A tyrosine in a surface loop, with aromatic and aliphatic side chains around it, is the landmark of this site on the cytochrome b5 heme-binding domain of human neudesin. Its ring offers a partner a flat face to lean on, and its hydroxyl offers a hydrogen bond. The partner here is a nanobody. All structures and binding outcomes described are computed predictions, and none comes from an assay.

Target sequence: VRLFTEEELARYGGEEEDQPIYLAVKGVVFDVTSGKEFYGRGAPYNALTGKDSTRGVAKMSLDPADLTHDTTGLTAKELEALDEVF

Starting nanobody: QVQLQESGGGLVQAGGSLRLSCAASGRPIINYNVGWYRQAPGKEREFVATIMLFDVTKYADSVKGRFTISRDNAKNTVYLQMNSLKPEDTAVYYCAAAPWLRGIGPPDREEDYDYWGQGTQVTVSS

In silico complex, binder last:
């Protein structure tokens, strides 16, 4: 398992043509390069990439305030939704 | 657990229109990617259209410009409006649902769809 700092992970947000696209959930980094249509530059879910987006995935939200790993205040339903993704 | 029921199939002349419905129960459909797939006799099941969170849509090339997928959250239902129908559109049409971002990958992969309806027959005569 390769460990990424926030700075390292941020390089993989779909802005660089020759780089893979990464997204982290619950501290686990996922390679979403095959989904470039959805995660690449200018694509609908790009905001989730290059960071740990646990909160946004749990809340089904692309709000800038939710693009973080912070799970403070998540409801039981939001945590359940997060588990369904895995 | 979400349960899906298709309706709206039938016999129609080439050039005609049909609207298919995929009614969901058990869970709010807004939490799911919902897709339509079809299977003609002797052929593999093929992708038709999907609607994903934030109304992101994708269509098979063979149906672009003719089919429109939409969602009515109040009725917990996804629709497939099929216009300019051709005999090659004849198939059993299935709706299917997957949790948003299942497996954290492309949201339109058929293998990620866990929930399937029983199908509705569409027959387009020439």
């Amino acid at each position: 398992v390769r460990l990424f700092t926030e700075e390292e992970l941020a390089r993989y947000g779909g802005e660089e043509e020759d780089q893979p696209i990464y997204l982290a959930v619950k501290g686990v980094v996922f390679d979403v390069t095959s989904g470039k249509e959805f995660y690449g530059r200018g694509a609908p879910y790009n905001a989730l990439t290059g960071k740990d987006s646990t909160r946004g995935v749990a809340k089904m939200s692309l709000d800038p305030a939710d693009l973080t790993h912070d799970t403070t205040g998540l409801t039981a339903k939001e945590l359940e939704a997060l588990d369904e993704v895995f | 657990q979400v349960q899906l029921q298709e309706s709206g199939g039938g016999l129609v002349q080439a050039g005609g229109s049909l609207r298919l419905s995929c009614a969901a129960s058990g869970r709010p459909i807004i939490n799911y990617n919902v897709g339509w797939y079809r299977q003609a006799p002797g052929k593999e099941r093929e992708f038709v259209a999907t609607i994903m969170l934030f109304d992101v849509t994708k269509y098979a090339d063979s149906v672009k410009g003719r089919f429109t997928i939409s969602r009515d959250n109040a009725k917990n239902t996804v629709y497939l409006q099929m216009n300019s129908l051709k005999p090659e559109d004849t198939a059993v049409y299935y709706c299917a649902a997957a949790p948003w971002l299942r497996g954290i990958g492309p949201p339109d992969r058929e293998e990620d769809y866990d929930y399937w309806g029983q199908g509705t027959q569409v027959t387009v005569s020439s």

Residues are numbered sequentially along each chain, not by an antibody scheme. At the start, the target's tyrosine, Tyr45, is surrounded by binder Leu53, Phe54 and Val56 from CDR2, and Trp100 and Leu101 from CDR3. Binder Ile104 lies against the target's Leu23, Val25, Phe30 and Val85, while binder Lys58 forms a salt bridge with target Glu37. Each variant is made from, and compared with, the best design so far, called the reference.

## Variant 1: I30S, Y32R, P106H

If I30S, Y32R and P106H are engineered into this binder, the target is predicted to find it a much tighter partner. In CDR1, Ser30 settles against target Met60, where isoleucine had no stable contact, and Arg32 forms a salt bridge with target Glu84, which tyrosine only grazed. In CDR3, His106 trades proline's packing against target Ser34 and Gly35 for a hydrogen bond to Ser34. The pose shifts too, and binder Asn31 gains the target's Ala81 and Val85. No single replacement can be credited, and all three enter the new reference.

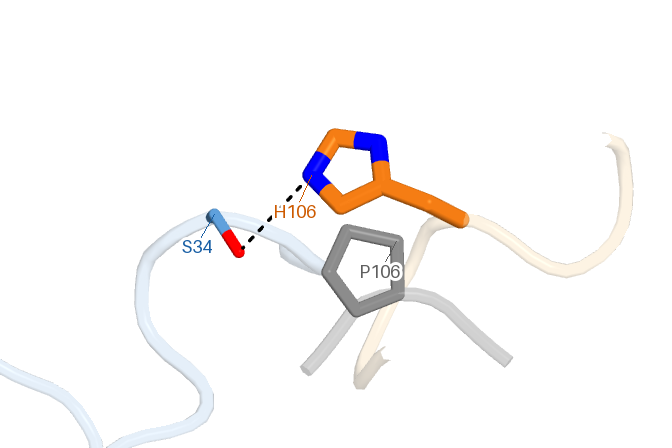
P106H beside target Ser34, with the old binder laid onto the new pose, the old side chain gray, the new one orange and the target blue. In every panel, a dashed line is a polar contact in that particular model; a bond that most other predictions lack is treated as absent in the text.

## Variant 2: F54N, G105L

The binder is changed by F54N and G105L. What follows for modelled binding is severe impairment. The ring of Phe54 spans the target's Tyr45, Met60, Ser61 and Leu62, whereas asparagine only brushes Leu62. Leu105 adds packing against target Val32 and Tyr39, but binder Asn31 loses its new contacts. Uncovering a largely nonpolar patch is a plausible cause, although the leucine may share the blame. Neither replacement is kept.

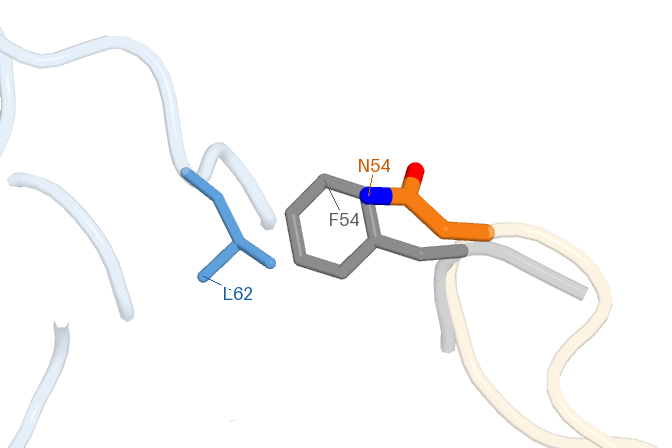
F54N near target Leu62, with the old binder superimposed on the new pose.

## Variant 3: P99I, H106K

The variant with P99I and H106K shows a large loss of predicted affinity. Ile99 meets the target's Val85 and Phe86 just as proline does, while Lys106 gives up the hydrogen bond to target Ser34 and finds no lasting partner. Binder Asn31 again parts from target Ala81 and Val85. Proline may help hold CDR3 in shape, or the lysine may be unwelcome. The reference stands.

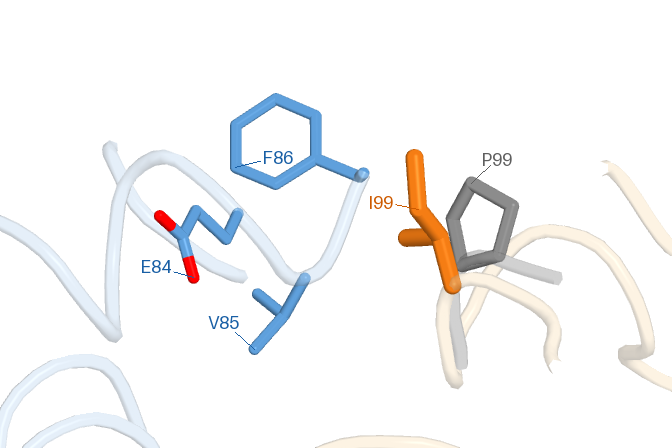
P99I beside target Glu84, Val85 and Phe86.

## Variant 4: H106G

If H106G is introduced alone, the target is expected to find the binder an essentially unchanged partner. Glycine loses the hydrogen bond to target Ser34 and merely skims target Phe38. That bond therefore seems dispensable, and its loss is unlikely to explain the previous result by itself. His106 stays.

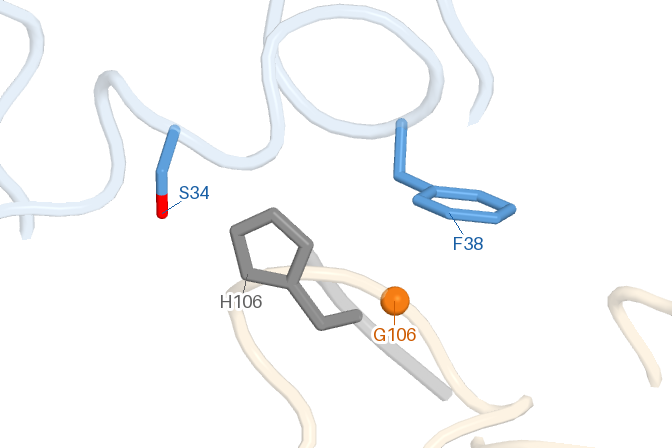
H106G with target Ser34 and Phe38.

## Variant 5: I29T

The binder is changed by I29T, with no net effect on predicted binding. Neither side chain at this CDR1 position holds a contact with the target, which fits the neutral result despite some rearrangement elsewhere. The reference keeps Ile29.

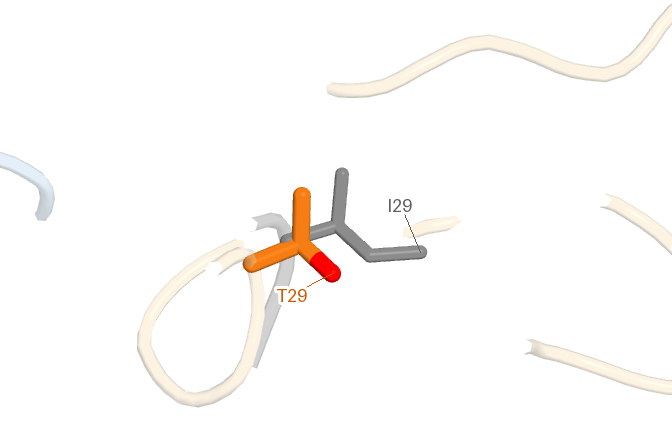
I29T, with no target residue near enough to be drawn.

## Variant 6: F54I, K58R, W100F

Combining F54I, K58R and W100F leaves predicted affinity near parity. Ile54 retains the target's Met60 and Leu62 but not Tyr45 or Ser61, and Arg58 preserves the salt bridge to target Glu37. Phe100 lacks tryptophan's hydrogen bond to target Tyr45 and its reach to Tyr39, Leu48 and Val57, yet still lies against Tyr45 and Val85 and bonds to the Val85 backbone. Preserving each position's chemical character may be what makes the set tolerable. It is not carried forward.

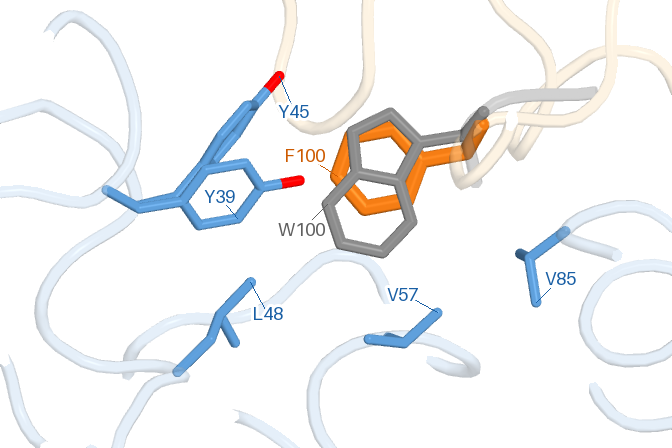
W100F among target Tyr39, Tyr45, Leu48, Val57 and Val85.

## Variant 7: S30W, W100Y, L101H

With S30W, W100Y and L101H built in, the target is predicted to find the binder a far looser partner. Trp30 extends beyond target Met60 to Ala81 and Val85. Tyr100 hydrogen-bonds to target Tyr39 instead of Tyr45 and loses the backbone bond to Val85. His101 gives up leucine's packing against the target's Val25, Phe30 and Val85. A polar ring probably suits that oily surface poorly, though its effect is not isolated. The reference is unchanged.

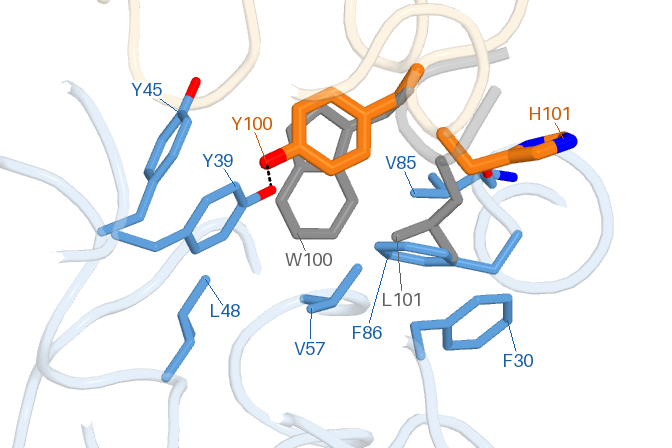
W100Y and L101H among target residues including Phe30, Tyr39, Tyr45, Val85 and Phe86.

## Variant 8: F54W, I104W

The binder is changed by F54W and I104W. What follows for computed binding is little net effect. Trp54 keeps phenylalanine's partners and adds a hydrogen bond to the backbone of target Met60. Trp104 reaches past the target's Phe30 and Val32 to Leu23, Tyr39 and Phe86. Both positions appear to have room for larger rings, but binder Asn31 loses target Ala81 and Val85, perhaps offsetting the additions. Neither tryptophan is adopted.

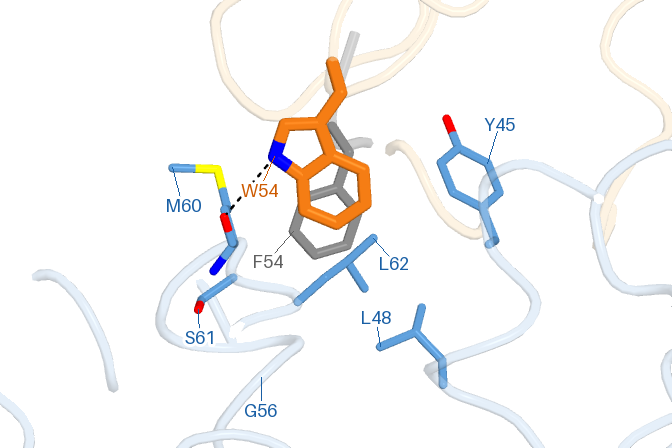
F54W against target Tyr45, Leu48, Gly56, Met60, Ser61 and Leu62.

## Variant 9: I104L, G105T

The variant with I104L and G105T shows a gain in predicted affinity. Leu104 keeps the target's Phe30 and Val32 and engages Tyr39 through both packing and a backbone hydrogen bond. Thr105 rests on the target's Val32, Ser34 and Gly35, where glycine made only glancing contact with the surface. A small side chain may fill space that glycine leaves empty, although this pair alone cannot apportion the gain. It becomes the reference.

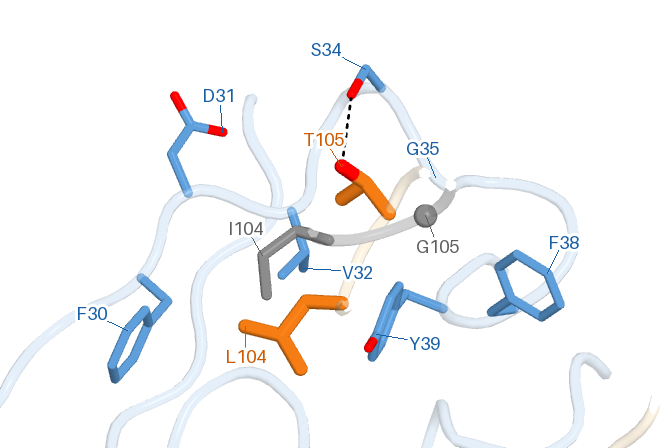
I104L and G105T with target residues including Phe30, Val32, Ser34, Gly35 and Tyr39.

## Variant 10: M52R, A98G, L104I

If M52R, A98G and L104I are engineered in, the target is expected to find the binder much the same partner. Arg52 gives up methionine's packing against target Phe38 and only grazes Tyr39 and Tyr45. Binder position 98 has no stable contact in either form. Ile104 adds target Leu23, while CDR1 loses some packing. Gains and losses may cancel, and the reference stands.

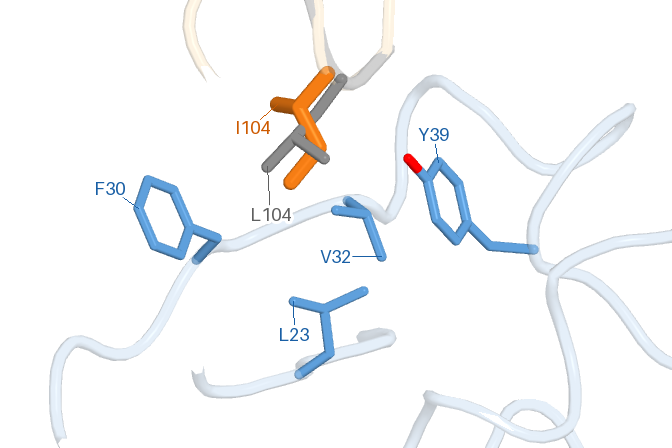
L104I with target Leu23, Phe30, Val32 and Tyr39.

## Variant 11: L104I

The binder is changed by L104I alone. What follows for predicted binding is slight enhancement. Isoleucine retains leucine's contacts and again adds target Leu23, suggesting that its branching fits this hydrophobic patch a little better. The variant becomes the reference. It differs from variant 1 only by G105T, so the advance over that design belongs to the threonine.

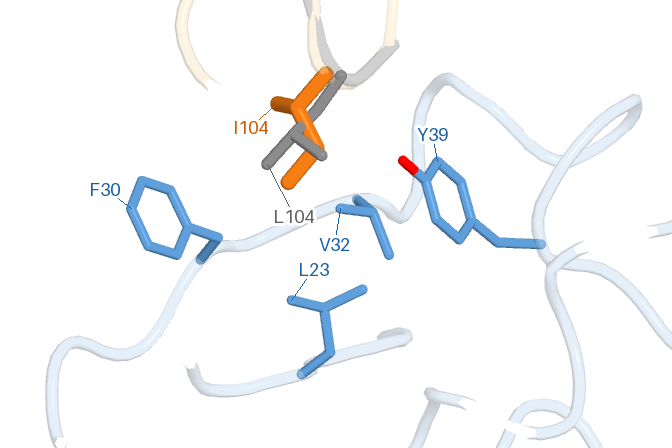
L104I facing target Leu23, Phe30, Val32 and Tyr39.

## Variant 12: N31V, W100A, L101D

Together, N31V, W100A and L101D bring a large loss of predicted affinity. Val31 touches target Glu84 in place of asparagine's partners Met60, Ala81 and Val85. Ala100 cannot reach the target's Tyr45 or Leu48, Asp101 retains only target Phe30, and both lose their backbone bonds to target Val85. Removing a large ring and setting a charge against nonpolar residues probably undermines the core of the interface. None is kept.

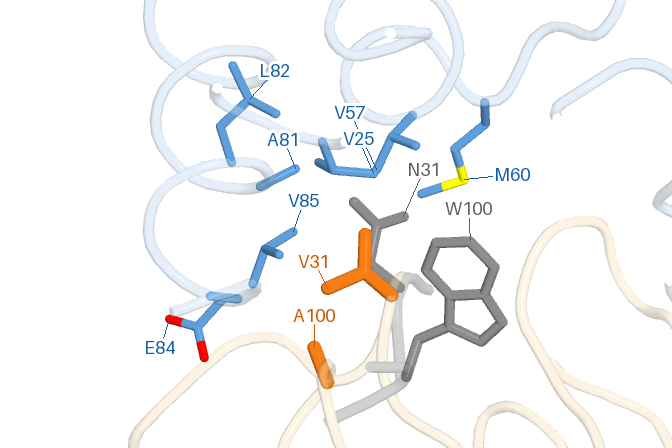
W100A and N31V with target residues including Val57, Met60, Ala81, Glu84 and Val85.

## Variant 13: R27Q, N31Y, F54Y

If R27Q, N31Y and F54Y are introduced, the target is predicted to find the binder neither a tighter nor a looser partner. Gln27 forfeits arginine's salt bridge to target Glu84. Tyr31 keeps asparagine's packing but bonds to the backbone of target Ala58 instead of Ala81. Tyr54 preserves the ring contacts and adds hydrogen bonds to the target backbone at Gly56, Val57 and Ser61. These may only repay the lost salt bridge, or the cost of stripping water from the hydroxyls. The reference stands.

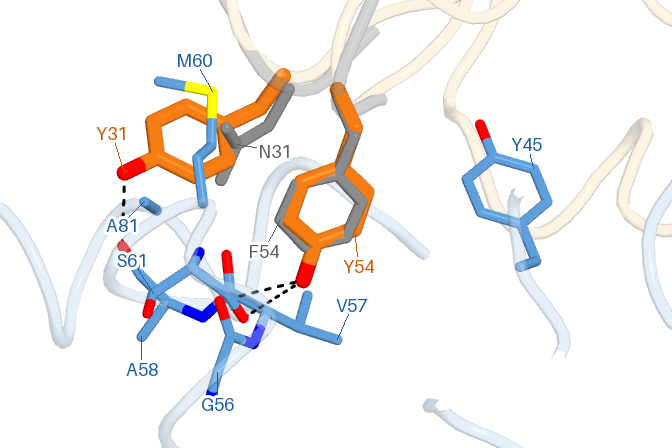
F54Y and N31Y with target Tyr45, Gly56, Val57, Ala58, Met60, Ser61 and Ala81.

## Variant 14: N31K, L53S, L101F

The binder is changed by N31K, L53S and L101F, and modelled binding is severely impaired. Lys31 leaves target Ala81 and spreads over Val57, Ala58, Met60, Glu84 and Val85. Ser53 keeps the main-chain bond to target Tyr45 but exchanges Val57 for Met60. Phe101 packs broadly, yet loses leucine's contact with target Phe86 and its backbone bond to Val85. That missing bond, or a charge on a mostly nonpolar surface, could be responsible, but the contacts do not settle it. The variant is set aside.

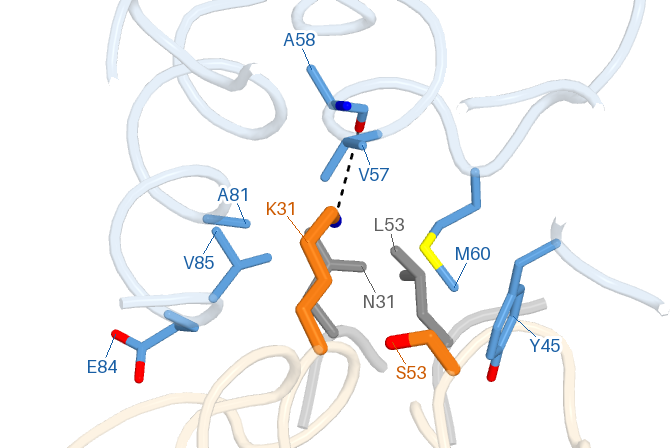
N31K and L53S with target residues including Tyr45, Val57, Ala58, Met60 and Ala81.

## Variant 15: I29T, S30I, L101G

The variant with I29T, S30I and L101G shows a loss of predicted affinity. Binder position 29 still has no regular partner, and Ile30 meets target Met60 as serine does. Gly101 preserves the backbone bond to target Val85 but loses all packing against Val25, Phe30, Val85 and Phe86. This suggests that the leucine side chain matters in its own right, although S30I may contribute. The reference is retained.

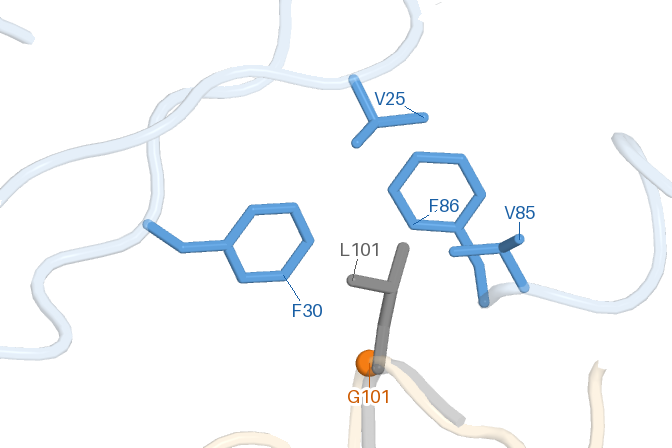
L101G opposite target Val25, Phe30, Val85 and Phe86.

## Variant 16: M52R, R102K

If M52R and R102K are engineered in, the target is predicted to find the binder a slightly tighter partner. Arg52 lies against target Tyr45, whereas methionine lay against Phe38, and Lys102, like the arginine before it, hardly meets the target. Elsewhere, binder Arg27 gains a salt bridge to target Glu80. Arginine often pairs well with aromatic rings, but M52R was also part of the neutral variant 10, so any benefit may depend on context. Both replacements enter the reference.

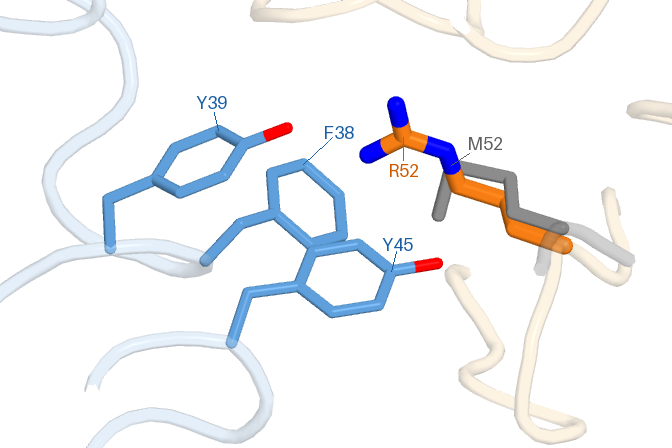
M52R near target Phe38, Tyr39 and Tyr45.

## Variant 17: R52V, W100L, H106Y

The binder is changed by R52V, W100L and H106Y. What follows for predicted binding is severe impairment. In the reference, Arg52 and Trp100 both engage target Tyr45, and His106 touches target Ser34. The variant cannot be placed reliably on the target, so its contacts are unknown. Loss of the aromatic ring at position 100 is a reasonable suspect, but no more than that. Nothing is carried forward.

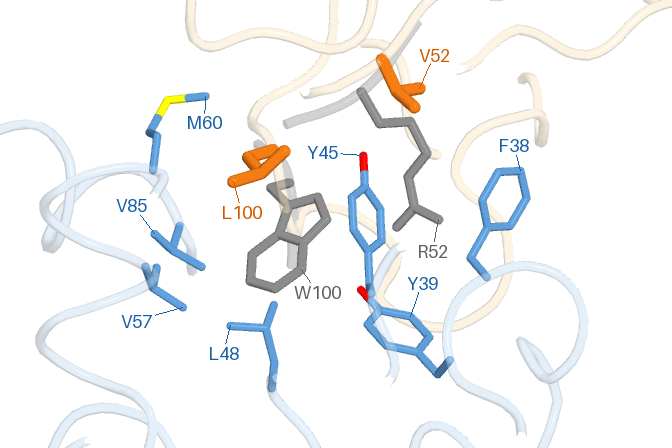
W100L and R52V with target residues including Phe38, Tyr45, Leu48, Val57 and Val85.

## Variant 18: S30G, L53W, K58S

Combining S30G, L53W and K58S lowers predicted affinity. Gly30 retains little of serine's contact with target Met60. Trp53 adds packing against the target's Tyr45, Leu48 and Val57, but binder Arg52 loses its place on Tyr45. Ser58 gives up the salt bridge to target Glu37 and most contact with Phe38, and binder Arg27 parts from target Glu80. The lost charge pairs may outweigh the larger ring. The reference stands.

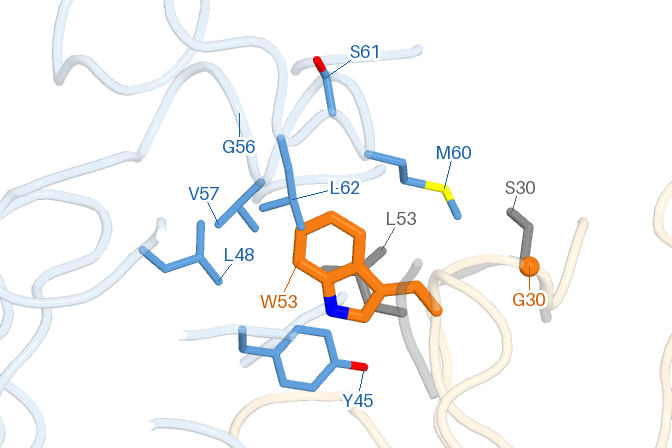
L53W and S30G with target residues including Tyr45, Leu48, Val57 and Met60.

## Variant 19: N31L, R52P

If N31L and R52P are introduced, the target is expected to find the binder a looser partner. Leu31 touches the target's Met60, Ala81 and Val85 but cannot reproduce asparagine's hydrogen bond to the Ala81 backbone. Pro52 scarcely reaches target Tyr45, where arginine rested, and binder Trp100 loses its hydrogen bond to that tyrosine. Proline may distort CDR2, though the two effects cannot be separated. Neither replacement is kept.

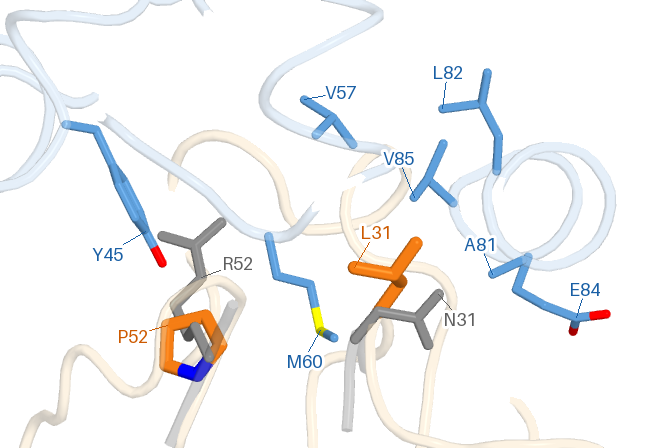
N31L and R52P with target residues including Tyr45, Met60, Ala81 and Val85.

## The resulting design

The best design is variant 16, which differs from the start by I30S, Y32R, M52R, R102K, G105T and P106H. It is predicted to bind far better than the starting nanobody, and its interface is modelled with confidence.

Final sequence: QVQLQESGGGLVQAGGSLRLSCAASGRPISNRNVGWYRQAPGKEREFVATIRLFDVTKYADSVKGRFTISRDNAKNTVYLQMNSLKPEDTAVYYCAAAPWLKGITHPDREEDYDYWGQGTQVTVSS

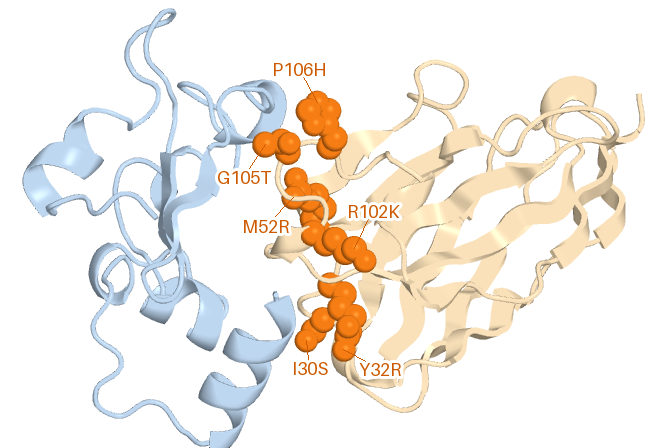
The whole final complex, with the target pale blue, the binder pale orange and the side chains that differ from the start as orange spheres.

## What the target wants

The predictions favor a hydrophobic core secured by backbone hydrogen bonds. Binder Trp100 covers the target's Tyr45, Leu48 and Val57, binder Leu101 covers the target's Val25, Phe30 and Phe86, and both bond to the backbone of target Val85. Phenylalanine appears tolerable at 100, but every variant that replaces Leu101 fares worse. Binder position 54 suits an aromatic or sizeable aliphatic side chain against target Met60 and Leu62. Isoleucine is slightly preferred to leucine at 104, and threonine is preferred to glycine at 105, beside target Val32 and Gly35.

Around this core, the predictions favor a positive side chain at binder position 58 for target Glu37, and an uncharged hydrogen-bond donor at 31. Binder Arg27 pairs with target Glu80 and Glu84, and binder Arg52 adjoins target Tyr45, though neither is shown to be essential. Position 106 can do without its hydrogen bond.

The changes to avoid are inferred from combined replacements and so are less certain. They are a small polar residue at binder position 54 or 58, tyrosine or a nonaromatic residue at 100, proline at 52, and any departure from leucine at 101. Added bulk and extra hydrogen bonds do not reliably improve predicted binding, and the designs that advance all leave the core intact.